Researcher: The starting design is an antibody Fv against a Crinkler effector protein N-terminal domain-containing protein from Rickenella mellea.

The target sequence: MATPVGLIAHLPGEEEPFYVEVDLSALISGLKSKVQEARKHTALNGVHPDDLNLWKLEPPMRTVDLCARLSEMDISEFGVEMPSEDPVLNWFPTQPTSCVHFVVELGHFM

The starting design: VH: QVQLVQSGSEVKKPGASVTVSCKASGYKFLFTYVHWVRQAPGQGLEWIGWIRVLNSEANYGQKFEDRVSMTRETSISTAYMELRSLRSDDTAVYYCLTFMFSDSGIKSYWGQGTLVTVSS VL: DIQMTQSPSTLSASVGDRVTITCRASQTISDSLAWYQQKPGKAPNILIYKADFLANGVPARFSGGGSGTEFTLTISGLQPDDFATYYCQQSYSSPSTFGQGTKVEIK

Backbone model:
Amino acid sequence: MATPVGLIAHLPGEEEPFYVEVDLSALISGLKSKVQEARKHTALNGVHPDDLNLWKLEPPMRTVDLCARLSEMDISEFGVEMPSEDPVLNWFPTQPTSCVHFVVELGHFM
Amino acid sequence: QVQLVQSGSEVKKPGASVTVSCKASGYKFLFTYVHWVRQAPGQGLEWIGWIRVLNSEANYGQKFEDRVSMTRETSISTAYMELRSLRSDDTAVYYCLTFMFSDSGIKSYWGQGTLVTVSS
Amino acid sequence: DIQMTQSPSTLSASVGDRVTITCRASQTISDSLAWYQQKPGKAPNILIYKADFLANGVPARFSGGGSGTEFTLTISGLQPDDFATYYCQQSYSSPSTFGQGTKVEIK
């Protein structure tokens, strides 16, 4: 039986993070699909899941702390890009607490 | 309000280099790609390459790969394109641009363009 | 490189007409096709992405179609504001490439 994990995502340009659920047995490509589905009627309308890059935050942080860090540092200093072919379980083996867990980046689009 | 402001026009001699800057404001610069596109006078559009602001990864058109460098400075929200070994057929308007999510789909934002003239 | 060929090169039409611009790719690009509008003296702006999605703020009289190697941009009920040059662009394979452009002239 699939065991879901609940994750909190930040989409740059939005004030509020948003919640997605994904099966631990899924790949990160499946998480991208859940992200797109969650925002498909607004910011991700017409955006294919494969056009999304997801960055796990290490550690998870509130949106205000993320914004402060990003103004001073490269995200690679506190985040790691999750390859599409990796299992979700490799990146989120347990249910994380209430903070932003990953950031959504639009791919190059061109 | 989203804005990309480019550096001013340049006149160069063949063999020189030029650097065009692109200062972003009104959005999360770090989570975007900056593309560079040029347009020779009376001609169509030509893609040069992109830089991924988040990590400085860049992808250049093969035609430009040996002569172009794209960089960025996140502390001042500015992208740069350097074109080296200029020749007369590099005379063009150079644009920076980005794509972003918006309420009902994707939107493009373009700089005002920078004319680079290469003449002997 | 993937070559993008537009037709016609120039098109003259009246206000209210329905016009169609065609873009053909030299090999399949799936649906990775965008359309741009450029008015004289200005930067281009995206109209259509992924072959048939309207970009933000684009009037509903614009529509895109096609997939694979043949794509269309249609303007239904041409307006004076639609006088411009239109470019298709593929993002399927590096280097990204543009069509040569189609100039639409209003009579």

How does it sit?

Modeller: Structures and binding changes here are all computed predictions, with nothing measured in a lab. Numbering runs sequentially along each chain.

The target's tail, H108 to M110, nestles between the antibody chains, against heavy-chain Y33, H35, W47, W50 and F99 and light-chain Y49, Q89 and S91. Heavy-chain F31 and F101 cover hydrophobic patches. Heavy-chain R52 forms salt bridges with target E81 and E105, as light-chain K50 does with target D51.

Researcher: We begin with three heavy-chain mutations: F to W at position 31, W to F at position 50, and F to Y at position 101. What happens?

Modeller: F31 rests on target P12, L70, I75 and V103, W50 on H108, and F101 on L11, A43, L44, L52 and L106. The combination is predicted to diminish binding. W31 and F50 keep the old contacts, but Y101 shifts to target V47 and L106. Its hydroxyl may suit the greasy patch poorly, though no mutation is isolated. We keep the starting design.

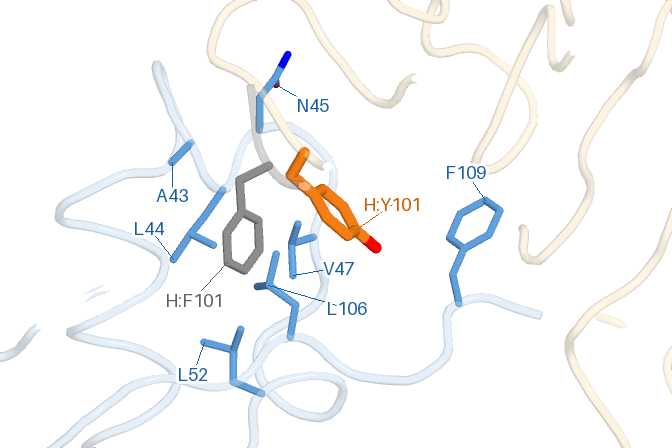
Heavy-chain F to Y at position 101 near target L44, V47, L52 and L106, with the old side chain gray, the new one orange and the target blue. The close-ups each come from a single predicted structure, whose polar contacts are dashed; the text goes by what most predictions agree on, which may be fewer bonds.

Researcher: What about heavy-chain F to K at position 99?

Modeller: F99 lies against target F109 and M110. With lysine, the design is far less likely to bind, by the model, and is dropped. No reliable pose emerges. Replacing a ring with a charge among nonpolar side chains is probably costly.

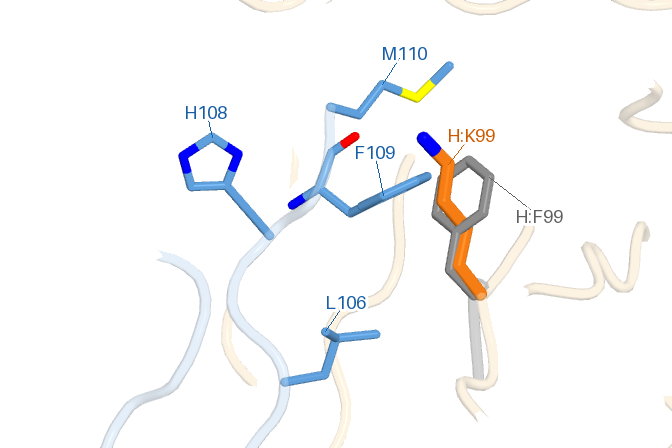
Heavy-chain F to K at position 99, overlaid on the earlier pose, near target F109 and M110.

Researcher: And heavy-chain L to T at position 30?

Modeller: L30 only grazes target L70 and M73. This variant is expected to be a stronger binder and becomes the best design so far. T30 hydrogen-bonds to target D74, so a hydroxyl seems more useful here than a loosely placed leucine.

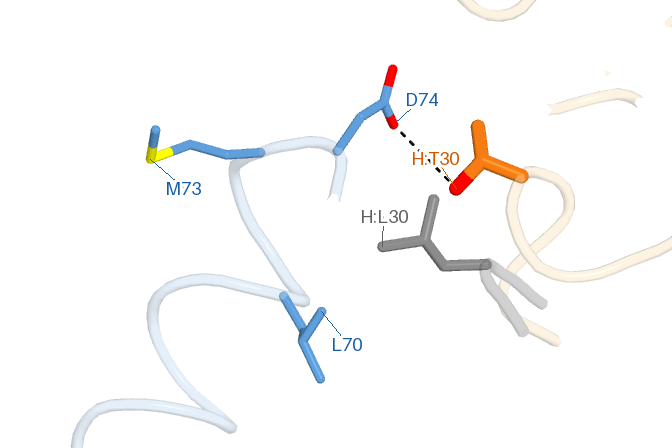
Heavy-chain L to T at position 30, beside target L70, M73 and D74.

Researcher: The next step pairs heavy-chain S to P at position 104 with light-chain F to R at position 53.

Modeller: S104 brushes target T42 and N45, while F53 leans on N45 and G46. The pair is predicted to diminish binding sharply, so neither stays. The model cannot place the complex with confidence. Proline might distort the loop, or arginine might replace the flat ring poorly.

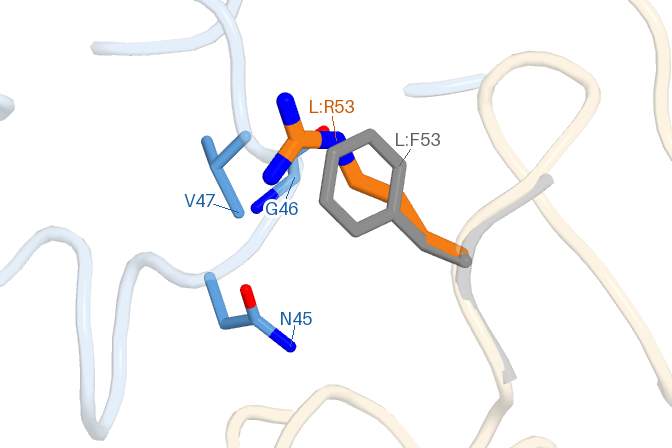
Light-chain F to R at position 53, overlaid on the earlier pose, near target N45 and G46.

Researcher: How about heavy-chain R to I at position 52, with light-chain D to G at position 31?

Modeller: R52 pairs with target E81 and E105, and D31 hydrogen-bonds to target H48. The result is expected to be a much weaker binder and is discarded. Its pose is uncertain. Neither replacement can make those polar bonds, a likely cause, but their shares are unknown.

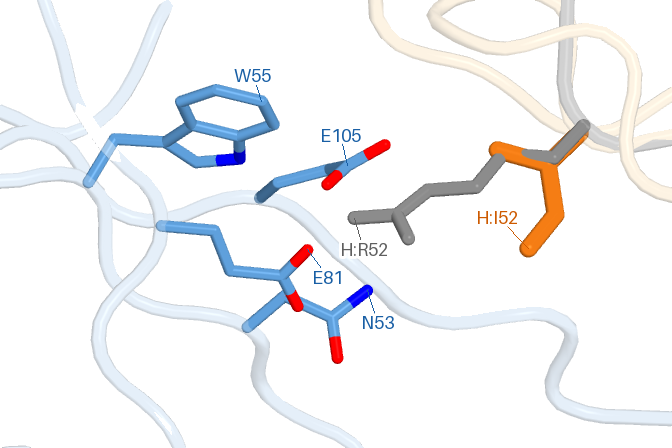
Heavy-chain R to I at position 52, overlaid on the earlier pose, near target E81 and E105.

Researcher: What does heavy-chain Y to L at position 33 do?

Modeller: Y33 hydrogen-bonds to target N53 and lies over G107 and H108. By the model, leucine makes the design much less likely to bind, so tyrosine stays. There is no dependable pose to inspect. Leucine lacks both ring and hydroxyl, and either loss could matter.

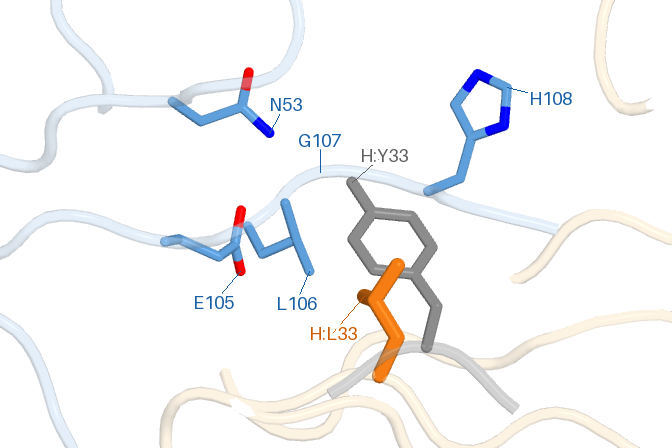
Heavy-chain Y to L at position 33, near target N53, G107 and H108.

Researcher: Now take heavy-chain Y to F at position 33 and S to L at position 104, plus light-chain F to L at position 53.

Modeller: Y33 meets target N53, G107 and H108, S104 skims T42 and N45, and F53 covers N45 and G46. Together these mutations are predicted to diminish binding greatly, and are rejected. F33 keeps its packing without the hydrogen bond, L104 finds no steady partner, and L53 hardly reaches target G46. Heavy-chain F101 also leaves target L11, L44 and L52. Several small losses may add up.

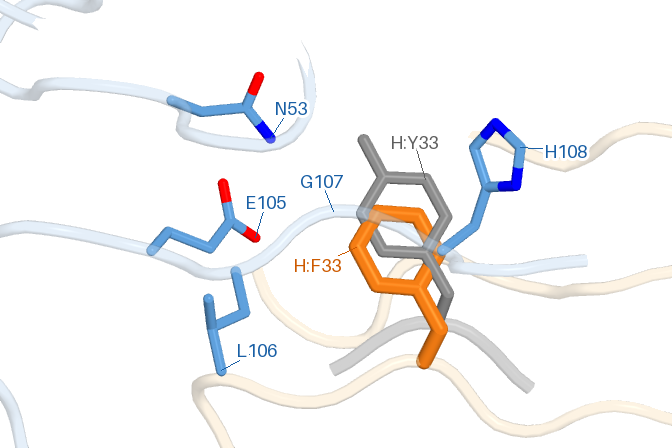
Heavy-chain Y to F at position 33, beside target N53, G107 and H108.

Researcher: What of heavy-chain F to E at position 31, with light-chain S to G at position 91?

Modeller: F31 covers target P12, L70, I75 and V103, and S91 touches M110. This step is predicted to boost binding, and both mutations carry forward. Yet E31 retains only P12, G91 scarcely meets M110, and light-chain K50 trades its salt bridge for contact with target G46. The contacts do not explain the gain.

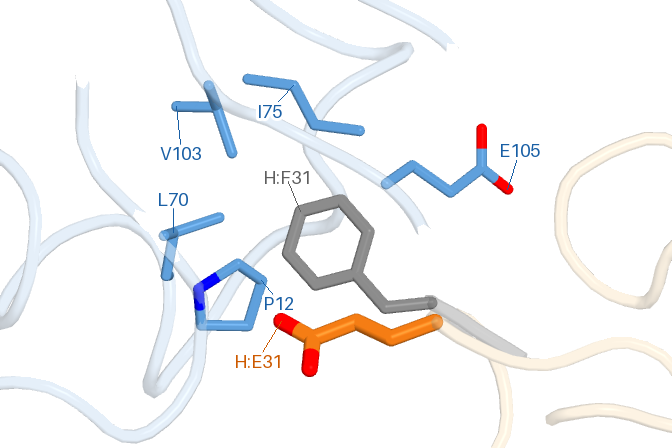
Heavy-chain F to E at position 31, near target P12, L70, I75 and V103.

Researcher: And heavy-chain L to F at position 54?

Modeller: L54 fits against target W55, D74, I75 and S76. A far weaker binder is expected, so leucine remains. F54 keeps only W55 and S76, and heavy-chain T30 loses its hydrogen bond to target D74. The ring is probably too bulky here.

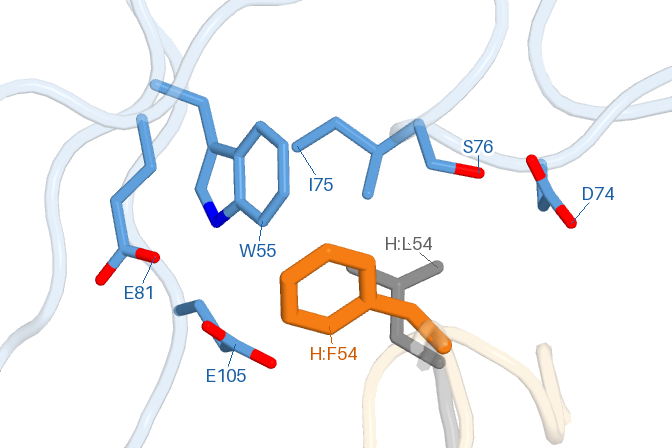
Heavy-chain L to F at position 54, among target W55, D74, I75 and S76.

Researcher: What happens with heavy-chain F to V at position 101?

Modeller: F101 currently touches target L11, L44, L52, E105 and L106. Predicted binding is essentially unchanged, and we keep phenylalanine. V101 settles on target V47, L106 and F109, while heavy-chain I106 loses V47 and L106. This region apparently accepts another hydrophobic arrangement.

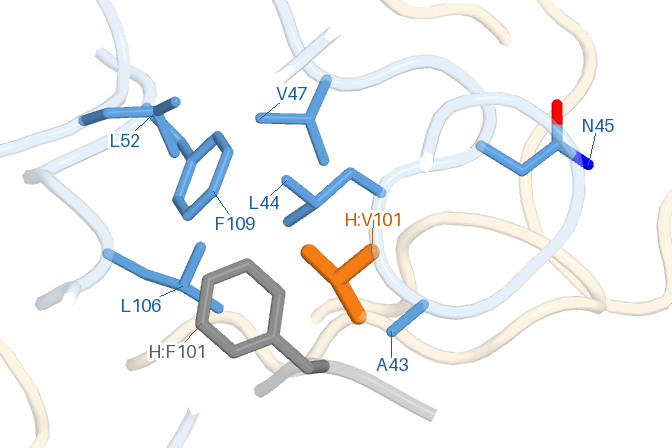
Heavy-chain F to V at position 101, near target L44, V47, L106 and F109.

Researcher: Next come heavy-chain K to T at position 28 and D to P at position 103.

Modeller: K28 hydrogen-bonds to the backbone of target L70 and M73 and forms a salt bridge with D74. D103 just skims target T42 and A43. The model makes this variant far less likely to bind, and it is set aside. T28 merely grazes L70, while P103 touches as lightly as the aspartate. Losing the lysine's bonds plausibly contributes.

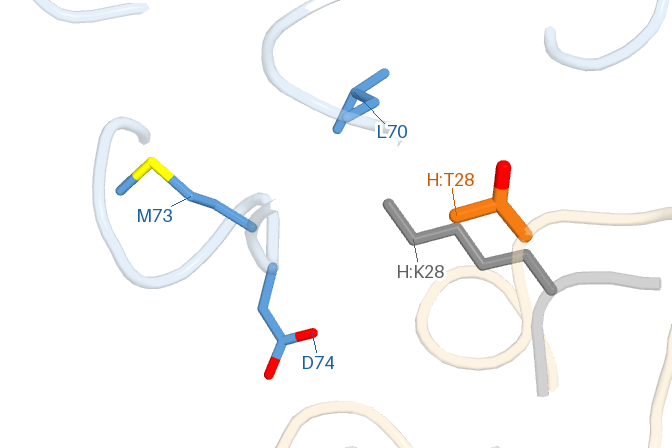
Heavy-chain K to T at position 28, beside target L70, M73 and D74.

Researcher: And heavy-chain K to T at position 28 alone?

Modeller: The same bonds to target L70, M73 and D74 are at stake. This is predicted to diminish binding, though less severely, so lysine stays. T28 again hardly reaches L70, and heavy-chain T30 and L54 lose their hold on target D74. In this background, lysine seems to steady the loop, and the proline apparently adds a cost of its own.

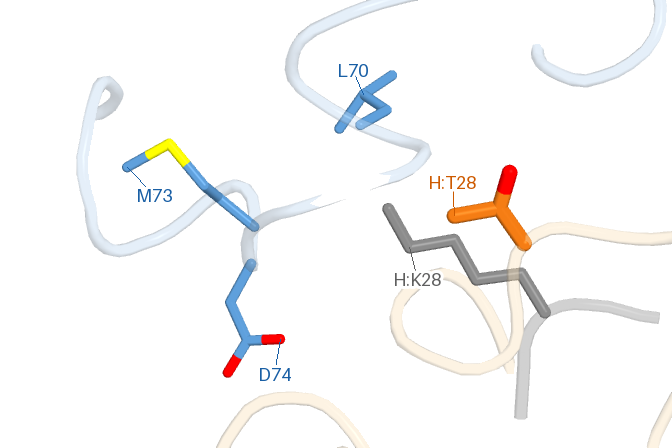
Heavy-chain K to T at position 28 as a single mutation, near target L70, M73 and D74.

Researcher: How does heavy-chain E to M at position 31 fare?

Modeller: E31 touches only target P12. With methionine the design is more likely to bind, by the model, making it the best design so far. M31 reaches target I75 and E105, and light-chain K50 regains its salt bridge with D51. A flexible, uncharged side chain probably suits this greasy patch better than an acid near target E105.

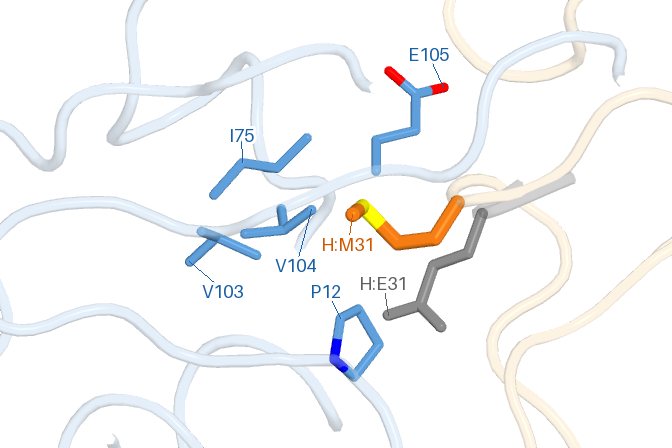
Heavy-chain E to M at position 31, near target P12, I75 and E105.

Researcher: What about heavy-chain K to T at position 28 together with Y to F at position 33?

Modeller: K28 holds target L70, M73 and D74, while Y33 bonds to N53 and covers G107 and H108. The pair is expected to give a stronger binder, and both are kept. Their hydrogen bonds and salt bridge vanish, as does heavy-chain T30's bond to target D74. However, T28 rests on target L70, F33 keeps its packing, and heavy-chain M31 spreads onto P12 and L70. With methionine present, nonpolar packing may compensate, though neither mutation can be credited alone.

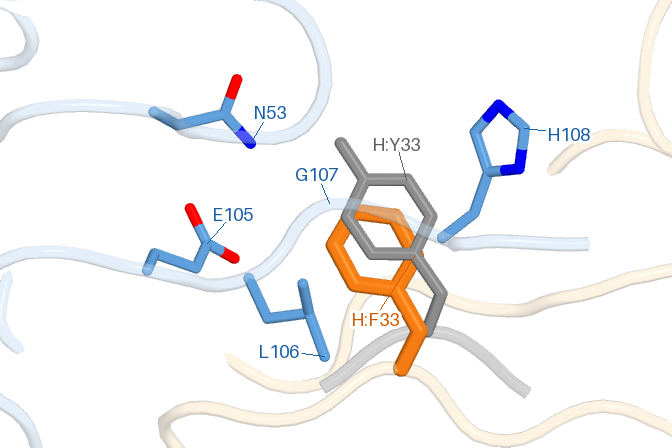
Heavy-chain Y to F at position 33, with target N53, E105, G107 and H108.

Researcher: And heavy-chain L to A at position 54, S to T at position 102, and D to P at position 103?

Modeller: L54 sits on target W55 and I75, while S102 and D103 lightly touch T42 and A43. The trio is predicted to boost binding and is adopted. A54 keeps only W55, and T102 and P103 remain marginal contacts. Elsewhere, heavy-chain T30 gains target L70, M31 gains V103, and framework T74 hydrogen-bonds to target D74. Alanine may let this side settle closer, but its effect is not isolated.

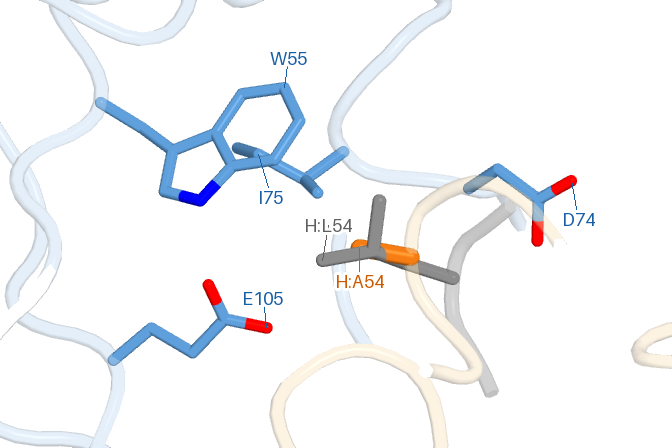
Heavy-chain L to A at position 54, near target W55, D74 and I75.

Researcher: Which design is best overall?

Modeller: That last one, expected to be a much stronger binder than the start, with a confidently modelled interface. It carries heavy-chain T28, T30, M31, F33, A54, T102 and P103, plus light-chain G91.

The final design: VH: QVQLVQSGSEVKKPGASVTVSCKASGYTFTMTFVHWVRQAPGQGLEWIGWIRVANSEANYGQKFEDRVSMTRETSISTAYMELRSLRSDDTAVYYCLTFMFTPSGIKSYWGQGTLVTVSS VL: DIQMTQSPSTLSASVGDRVTITCRASQTISDSLAWYQQKPGKAPNILIYKADFLANGVPARFSGGGSGTEFTLTISGLQPDDFATYYCQQGYSSPSTFGQGTKVEIK

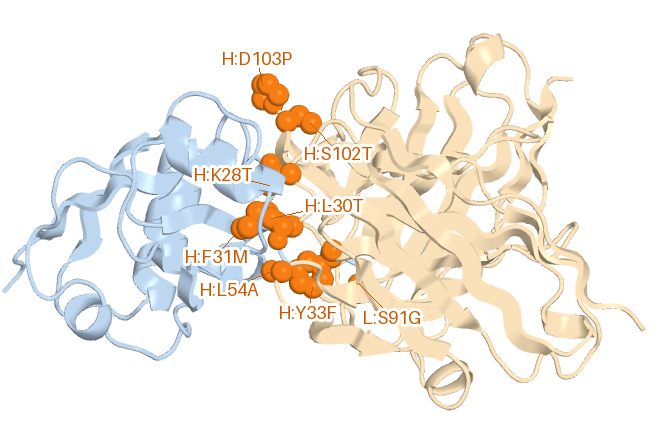
The whole final complex, with the target pale blue, the binder pale orange and side chains that differ from the start as orange spheres.

Researcher: So what does this target want from a binder?

Modeller: The predictions favor enclosing its H108 to M110 tail with nonpolar and aromatic side chains, notably heavy-chain F99 and a ring at position 33, whose hydroxyl can be dispensable. They favor methionine over glutamate at heavy-chain 31, threonine over leucine at 30, a hydrophobic residue at 101, and a modest side chain at 54.

Heavy-chain R52, facing the target's glutamates, and light-chain D31 and F53 look worth keeping, although they change only in combinations. Avoid lysine at heavy-chain 99, leucine at 33 and a bulky ring at 54. Judge heavy-chain T28, F33 and P103 in context, since each appears in both predicted gains and predicted losses.